Biochemist: How does a nanobody grip a site where a few hydrophobic side chains lie among aspartates and glutamates, whose charges are costly to bury? Our target is a DUF4279 domain-containing protein from Caryophanon tenue, possibly just one domain of it.

The target sequence is: MAQTTLYAYLQFRGNDDFPLEVVTERLGIEPTTTWKVGDRVREIMPLERFYTSWEYKVAKRETRYVEDVLQPIYDLFSTKATMICALKEELQMDVHIALVMEVEQGDMPGFEVTAAYSQFLSSIGASLDVDMYIYPFEEREMDA

The starting nanobody is: EVQLVESGGGLVQAGGSLRLSCVASGITLSDYSVAWYRQPPGNERDWVATIWKEKPFYADSVKGRFTVSRDNAKNTLYLQMNSLEPEDTATYYCWDRKNKIWGQGTLVTVSS

This is the structural model for those sequences.
């Protein structure tokens, strides 16, 4: 039976081809995924990225507790707020945090934005985007 | 065919200066993000300097000593290295992130 999973990521986005290596150097944090505007989405398709992205993703986990994927982002980035704000201005980029919920069997996560997390978001000027995918209930008649 | 060719490396005493060049062909440098990296002997390649929107950016270890510049008419990226230290000894590379192309590198050796 499928289990509810969560993941989260922090992403810097910009319309220009801002230098990703500057973000990495200044933060001292390696991104999990990057691309530049104009990069192909797939080698065999003509689709190109329309923005540049520096992303740090907390990998998907089987959990109902949003802090399991949000706290690692807080721990890593909350002490760097002054540098993040400087980078946003210098490199003409924005910062976003996303929480993705893949809900199985009606097993809904609780969701609380703590005062500390709210202050963190405000300190870096980040939105928190919550994407919820609520799947239909399934009944397994047979394992096979 | 895309090529990046570095030159200007050599042996220099500590406190000395060198100017590296990276000449691009098959691409226009003003249309692409091209940067300087270096690989010390036995180590990974480290970012050194980038130009973006006519603004230079530097790794902390070289700030104040190195200057990156670009001559779009000559399709050339430069790295002026002053106050060289033995830890600057490395092979220096241009890198074009869009095409994922490295140059062949130019060796800089700084003796004490």

Structural biologist: Every structure and binding effect we discuss is computed, not measured. Numbering is sequential along each chain and follows no antibody scheme.

In the binder's CDR2 loop, Trp52 lies against target Asp17, Phe18, Pro19 and Leu91, while Phe57 covers target Pro19, Val22, Glu90 and Leu91. Binder Thr50 hydrogen-bonds to target Glu21, and binder Lys53 pairs with target Asp16. Framework Trp47 rests on the target helix carrying Glu21, Val22 and Glu25.

Biochemist: In the first round, would Ser33→Asn + Phe57→Ile + Arg97→Asn make the binder better?

Structural biologist: Probably not; it looks far worse. Originally, CDR1's Ser33 hydrogen-bonds to target Lys36, and CDR3's Arg97 forms a salt bridge with target Asp39. With both replaced, along with the Phe57 ring, no reliable pose emerges, and no single mutation can be blamed.

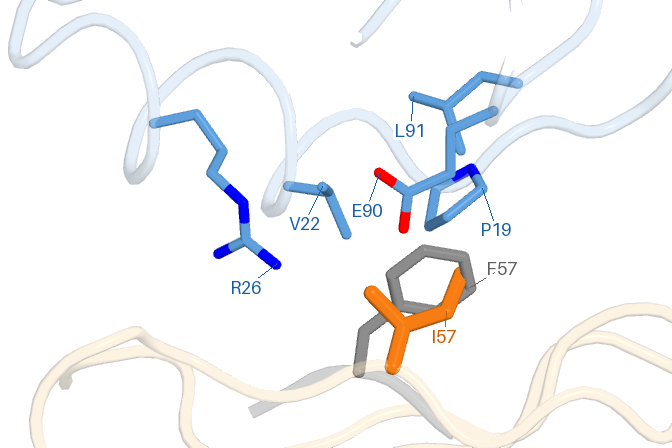
Phe57→Ile, with the old side chain gray, the new one orange, and target residues including Pro19, Val22 and Leu91 blue. The close-ups each come from a single predicted structure, whose polar contacts are dashed; a bond that most other predictions lack is treated as absent in the text.

Biochemist: Could you check whether Ser33→Arg + Phe57→Lys gives the target a stronger partner than the parent, our best design so far?

Structural biologist: No, a far weaker one is predicted, without a dependable pose. Lysine may suit the hydrophobic patch under Phe57 poorly despite the acids nearby, though Arg33 could also be responsible.

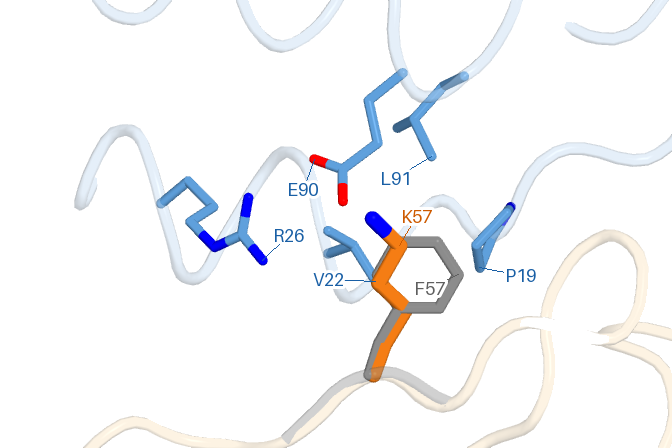
Phe57→Lys on the parent's pose, near target Val22, Glu90 and Leu91.

Biochemist: For Phe57→Tyr + Tyr58→Phe + Lys100→Asn, which way does binding move?

Structural biologist: Upward in the prediction, making this the parent. Tyr57 keeps target Val22, Glu90 and Leu91 but loses Pro19. Binder positions 58 and 100 make no lasting contact before or after. Binder Arg97 gains hydrogen bonds to the target backbone at Asp17 and Phe18, while Ser33 loses its bond to target Lys36. Which mutation helps is unresolved.

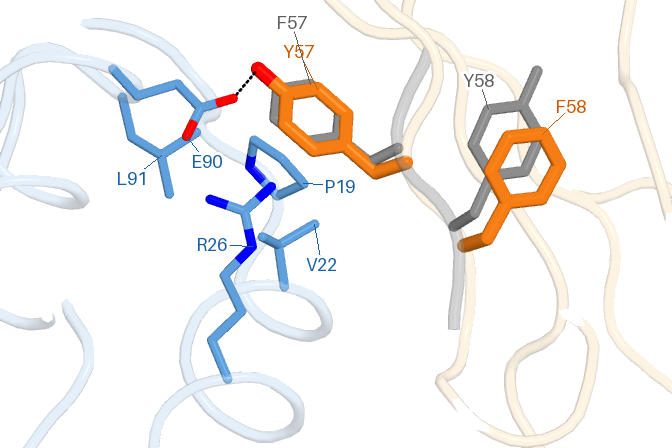
Phe57→Tyr + Tyr58→Phe, with target Pro19, Val22, Glu90 and Leu91.

Biochemist: Would Trp52→Tyr improve the binder?

Structural biologist: Probably not; it looks worse. Tyrosine still touches target Phe18, Pro19 and Leu91, and hydrogen-bonds to Asp16 and the Leu91 backbone. But it gives up target Asp17, and binder Tyr57 loses target Glu90. I infer that the larger indole fits this target loop better.

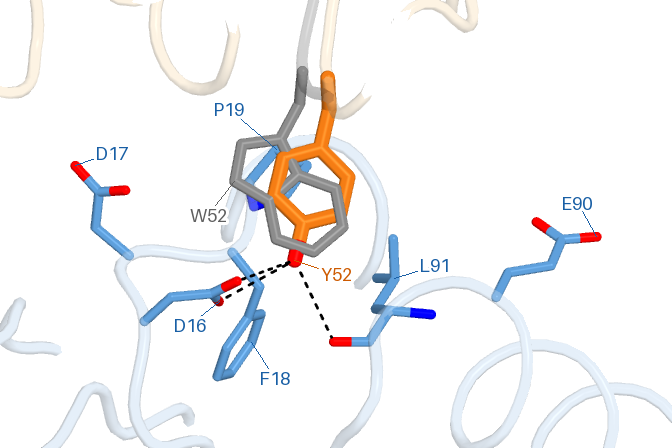
Trp52→Tyr beside target Asp16, Asp17, Phe18 and Leu91.

Biochemist: Does Ala35→Leu + Thr50→Met + Tyr57→Leu make a stronger partner than the parent?

Structural biologist: No, a much weaker one, as modelled. Binder position 35 only grazes target Glu21 either way. Met50 trades the hydrogen bond with target Glu21 for contact with Pro19, and Leu57 retains only target Glu90. Binder Tyr32 gains contacts, but Trp52 and Arg97 lose hydrogen bonds to the target's Asp17 loop. Those losses and the thinner packing at 57 plausibly outweigh the gains.

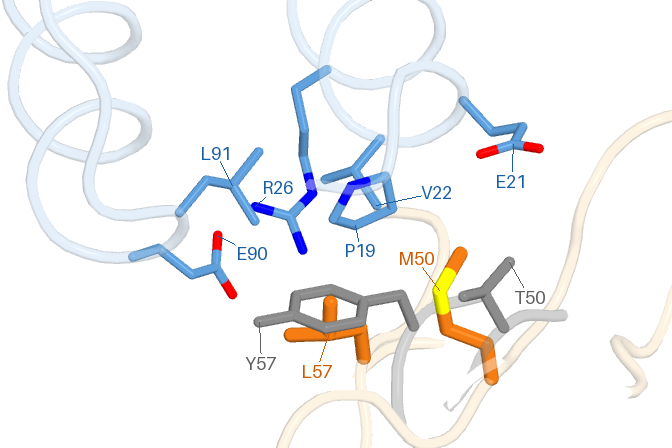
Thr50→Met + Tyr57→Leu, with target Pro19, Glu21, Val22 and Glu90.

Biochemist: For Ser30→Phe + Val34→Asn + Trp52→Val, what is the direction of any change?

Structural biologist: Steeply downward for predicted binding, with no trustworthy pose. Neither CDR1 residue steadily touches the target in the parent, so the loss of Trp52's broad contact is the obvious suspect. However, a polar residue at 34 might also disturb the nanobody's fold.

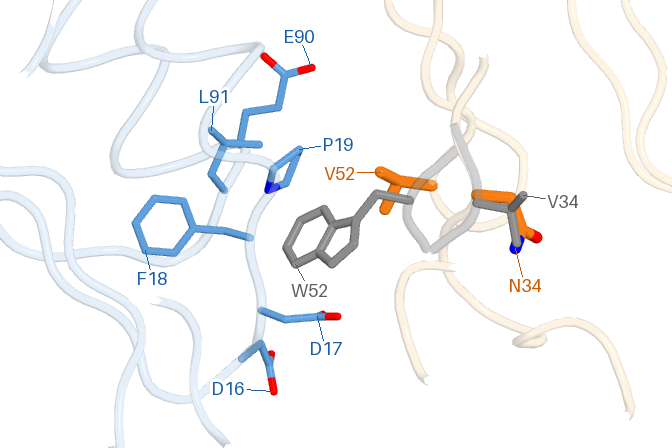
Val34→Asn + Trp52→Val on the parent's pose, with target Asp17, Phe18 and Pro19.

Biochemist: Would Thr50→Asn make the binder better?

Structural biologist: Probably not; it looks far worse. Threonine hydrogen-bonds to target Glu21, and asparagine could in principle do so too, yet the variant cannot be placed confidently. Shape may matter here more than the ability to donate a hydrogen bond.

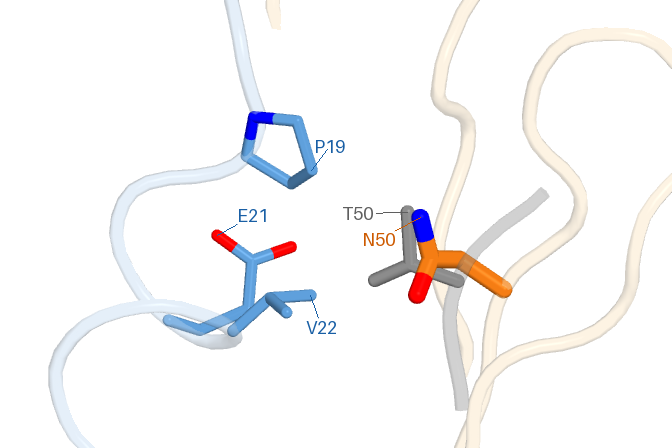
Thr50→Asn on the parent's pose, near target Pro19, Glu21 and Val22.

Biochemist: Could you check whether Tyr57→Phe + Trp95→Gln gives a stronger partner?

Structural biologist: Yes, a stronger one is predicted, and it becomes the parent. Phe57 regains target Pro19 while keeping Val22, Glu90 and Leu91. Position 95 in CDR3 has no persistent contact with either side chain. Dropping the hydroxyl may seat the ring better, but Gln95 could contribute indirectly.

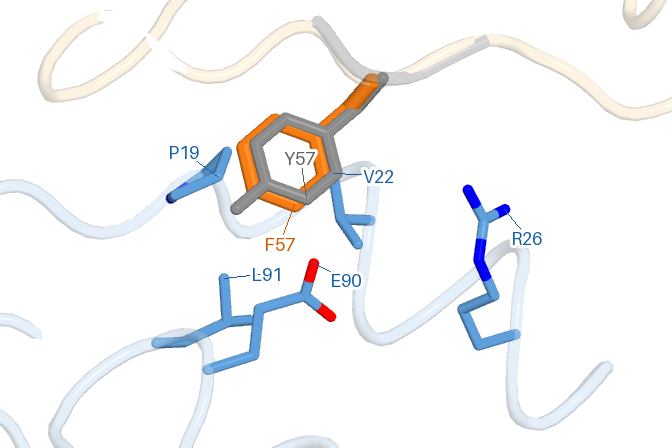
Tyr57→Phe among target Pro19, Val22, Glu90 and Leu91.

Biochemist: Which way does binding go with Trp52→Tyr + Phe58→Tyr + Asn100→Lys?

Structural biologist: Sharply downward in the model, and the binder docks differently. Tyr52 leaves the target's Asp17 loop for Glu102 and Tyr133. Binder position 100, previously free, now meets target His96 and pairs with Asp129, while binder position 58 stays unengaged. New contacts in another pose need not mean progress.

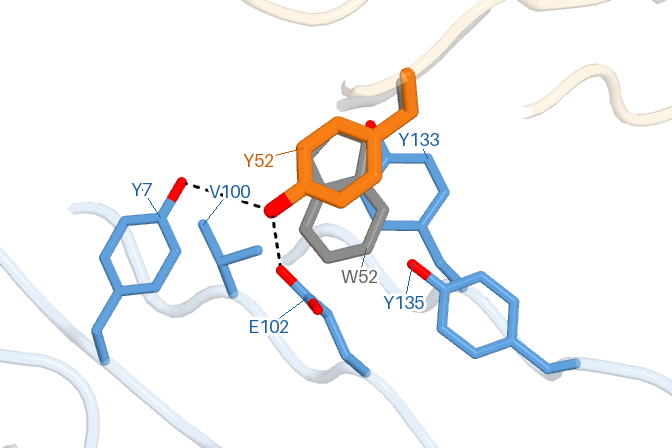
Trp52→Tyr with the parent laid onto the variant's pose, near target Glu102 and Tyr133.

Biochemist: Would Thr50→Asn + Phe57→Gln be an improvement?

Structural biologist: Probably not; it looks far worse and yields no convincing pose. Amides replace both the threonine bonded to target Glu21 and the ring covering target Val22 and Leu91. Asn50 is already damaging alone, so glutamine's share is unknown.

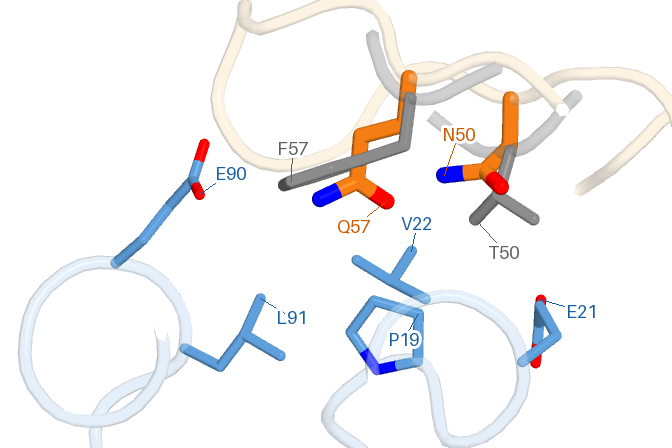
Thr50→Asn + Phe57→Gln on the parent's pose, with target Glu21, Val22 and Leu91.

Biochemist: Does Phe57→Met give the target a stronger partner?

Structural biologist: No, a weaker one is expected. The binder adopts another pose, with Met57 touching target Pro72 instead of Pro19, Val22, Glu90 and Leu91. This single mutation suggests that being hydrophobic is not enough: a flat, rigid ring may span the two target helices better than a flexible chain.

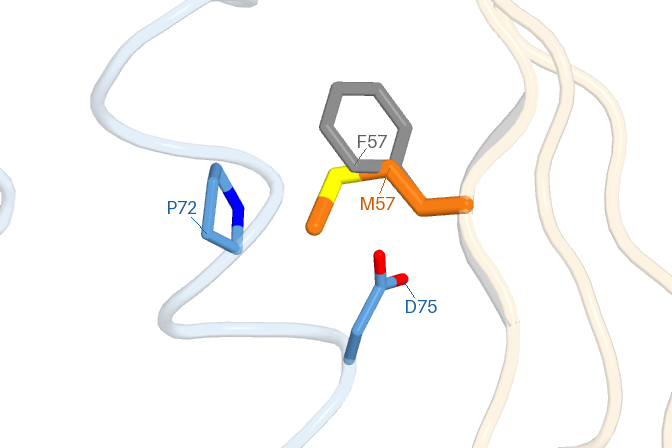
Phe57→Met with the parent laid onto the variant's pose, near target Pro72 and Asp75.

Biochemist: For Lys53→Arg + Phe58→Ile, which direction does binding take?

Structural biologist: Downward: predicted binding deteriorates. Arg53 preserves lysine's packing and salt bridge with target Asp16, which binder Trp52 now also touches. Position 58 still has no regular target contact. The contacts don't explain this decline.

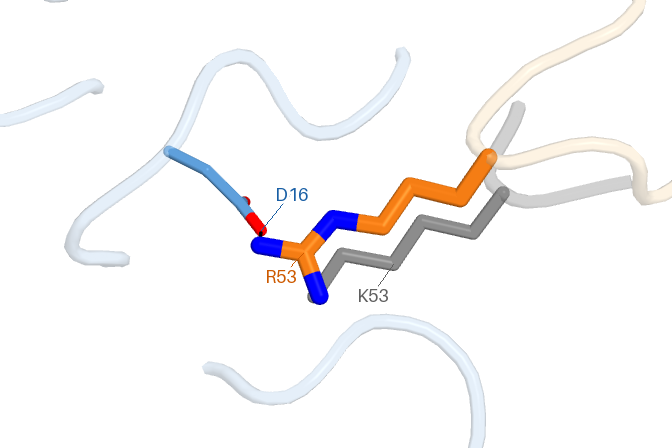
Lys53→Arg beside target Asp16.

Biochemist: Would Phe57→Ile + Phe58→Tyr + Arg97→Lys make the binder better?

Structural biologist: Probably not; it looks far worse, and the pose shifts. The parent's Arg97 hydrogen-bonds to the target backbone at Asp17 and Phe18, pairs with Asp17 and Glu21, and also contacts Pro19 and Lys36. Lysine keeps only the Glu21 salt bridge, perhaps because it lacks arginine's spread of donors. Ile57 holds only target Val22, Tyr58 brushes target Arg26, and binder Asp60 loses target Glu25. Any of the mutations could contribute.

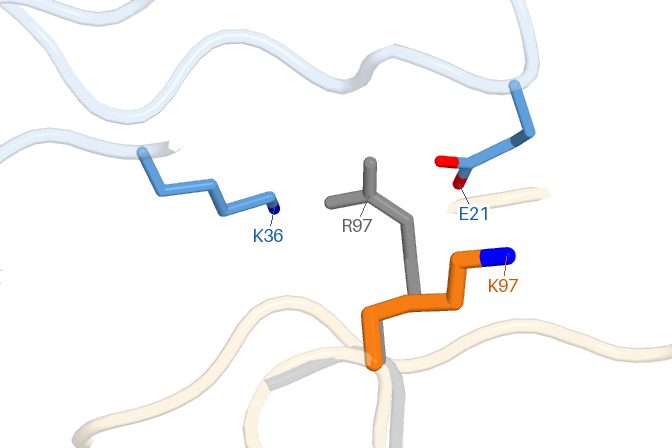
Arg97→Lys with the parent laid onto the variant's pose, near target Glu21 and Lys36.

Biochemist: Could you check whether Thr50→Lys makes a stronger partner than the parent?

Structural biologist: No, a far weaker one by prediction, with no settled pose. Swapping the hydrogen bond to target Glu21 for a salt bridge sounds attractive, but a long, charged side chain may not fit there or repay the cost of shedding its water.

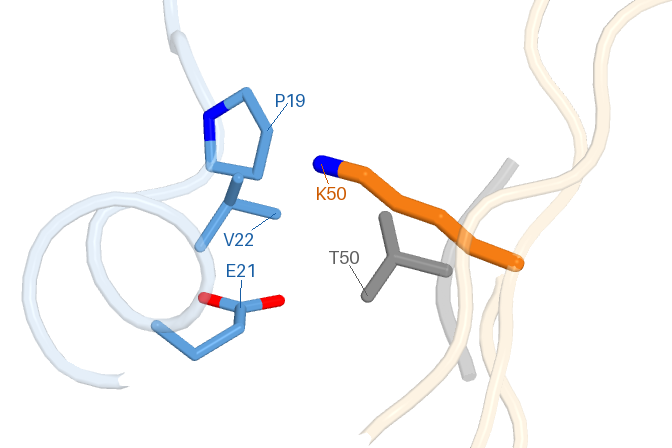
Thr50→Lys on the parent's pose, near target Pro19, Glu21 and Val22.

Biochemist: And the direction for Trp52→Val alone?

Structural biologist: Far downward in computed binding, leaving the pose uncertain. Valine's side chain cannot hydrogen-bond to target Asp17 and is probably too small to cover Phe18, Pro19 and Leu91. Here the damage needs no accompanying CDR1 mutations.

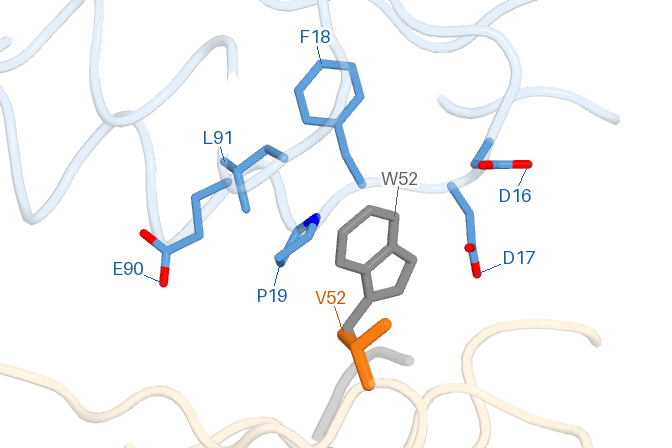
Trp52→Val on the parent's pose, with target Asp17, Phe18, Pro19 and Leu91.

Biochemist: Would Thr50→Ile improve the binder?

Structural biologist: Probably, yes; predicted binding improves, and this becomes the parent. Isoleucine gives up the hydrogen bond to target Glu21 and nestles against Pro19 and Glu21. Binder Trp47 gains a hydrogen bond to target Glu25, and Trp52 and Lys53 now lean on target Gln92, though Arg97 loses its bond to the target's Phe18 backbone. Threonine and isoleucine both branch at the beta carbon, unlike asparagine, lysine or methionine, so I infer that this shape suits the spot.

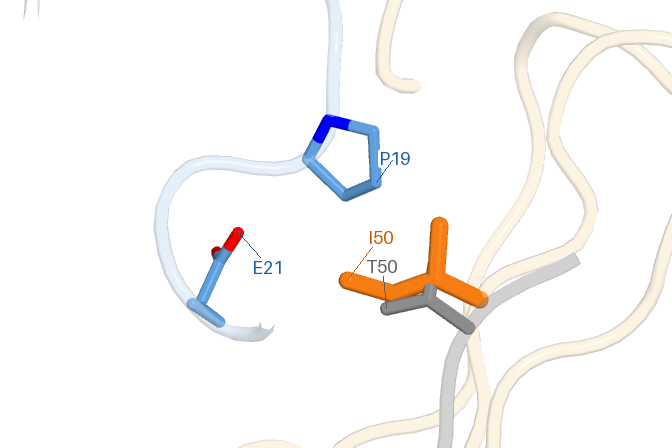
Thr50→Ile beside target Pro19 and Glu21.

Biochemist: Does Phe57→Ala + Gln95→Arg give a stronger partner?

Structural biologist: No, a much weaker one is predicted. Ala57 loses the ring's packing and merely skims target Val22 and Arg26. Arg95, unlike glutamine, forms a salt bridge with target Glu21, but sits near the target's positive Lys36. Binder Ile50 loses target Glu21, and the contacts just gained by Trp47 and Trp52 disappear. The added salt bridge apparently cannot compensate.

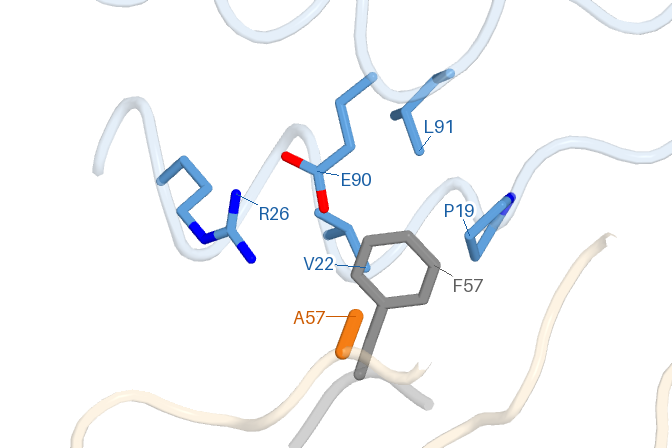
Phe57→Ala with target Pro19, Val22, Arg26 and Leu91.

Biochemist: For Tyr32→Phe + Phe57→Val + Arg97→Gly, which way does binding move?

Structural biologist: Strongly downward in the prediction, with no credible pose. The parent's Tyr32 has no stable contact, but valine shrinks the side chain covering the hydrophobic patch, and glycine removes Arg97's salt bridge to target Asp17 and its packing against Pro19. Both losses probably matter, though they cannot be separated.

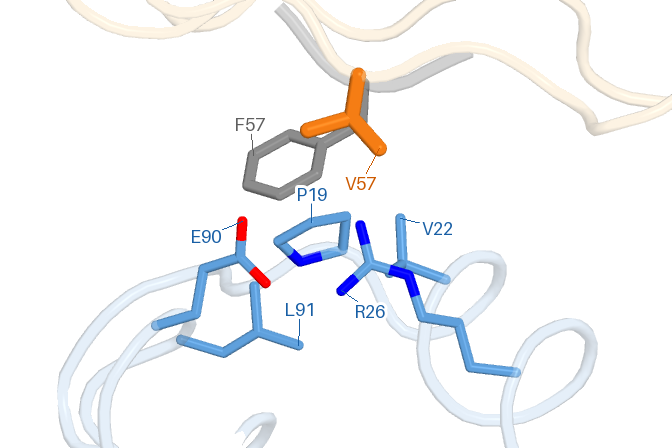
Phe57→Val on the parent's pose, near target Pro19, Val22 and Leu91.

Biochemist: Which design comes out best overall?

Structural biologist: The one carrying Thr50→Ile + Tyr58→Phe + Trp95→Gln + Lys100→Asn, with Phe57 restored. It is predicted to bind far better than the start, and its interface is modelled with confidence.

Its sequence is: EVQLVESGGGLVQAGGSLRLSCVASGITLSDYSVAWYRQPPGNERDWVAIIWKEKPFFADSVKGRFTVSRDNAKNTLYLQMNSLEPEDTATYYCQDRKNNIWGQGTLVTVSS

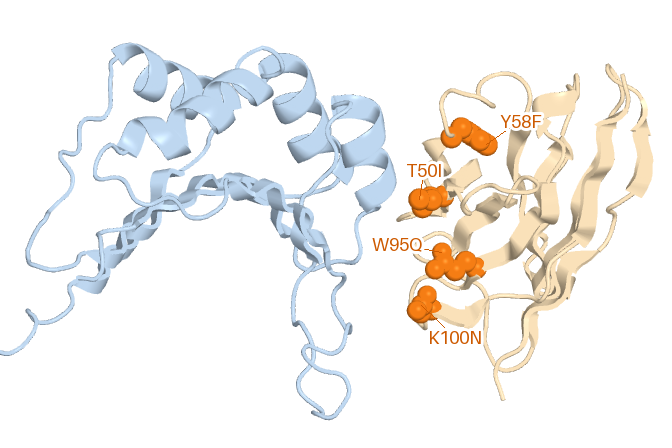
The final complex, with the target pale blue, the binder pale orange, and side chains that differ from the start as orange spheres.

Biochemist: So what does this target want from a binder?

Structural biologist: The predictions favor a hydrophobic CDR2 cluster around target Pro19. That means tryptophan at 52, which also hydrogen-bonds to target Asp17; an aromatic ring at 57, phenylalanine in the best design, over target Val22 and Leu91; and a beta-branched residue at 50, preferably isoleucine.

Around that cluster, binder Lys53, Lys55 and Arg97 pair with target Asp16, Glu90 and Asp17, respectively, while framework Tyr37 and Trp47 hydrogen-bond to target Glu21 and Glu25. None of these is tested alone. Binder Phe58, Gln95 and Asn100 are carried forward without steady contacts or individual proof of benefit.

The predictions argue against shrinking Trp52, putting a nonaromatic residue at 57, or placing asparagine or lysine at 50. Acidic as this site is, they favor keeping positive charge at the rim and close-fitting hydrophobic side chains at the center.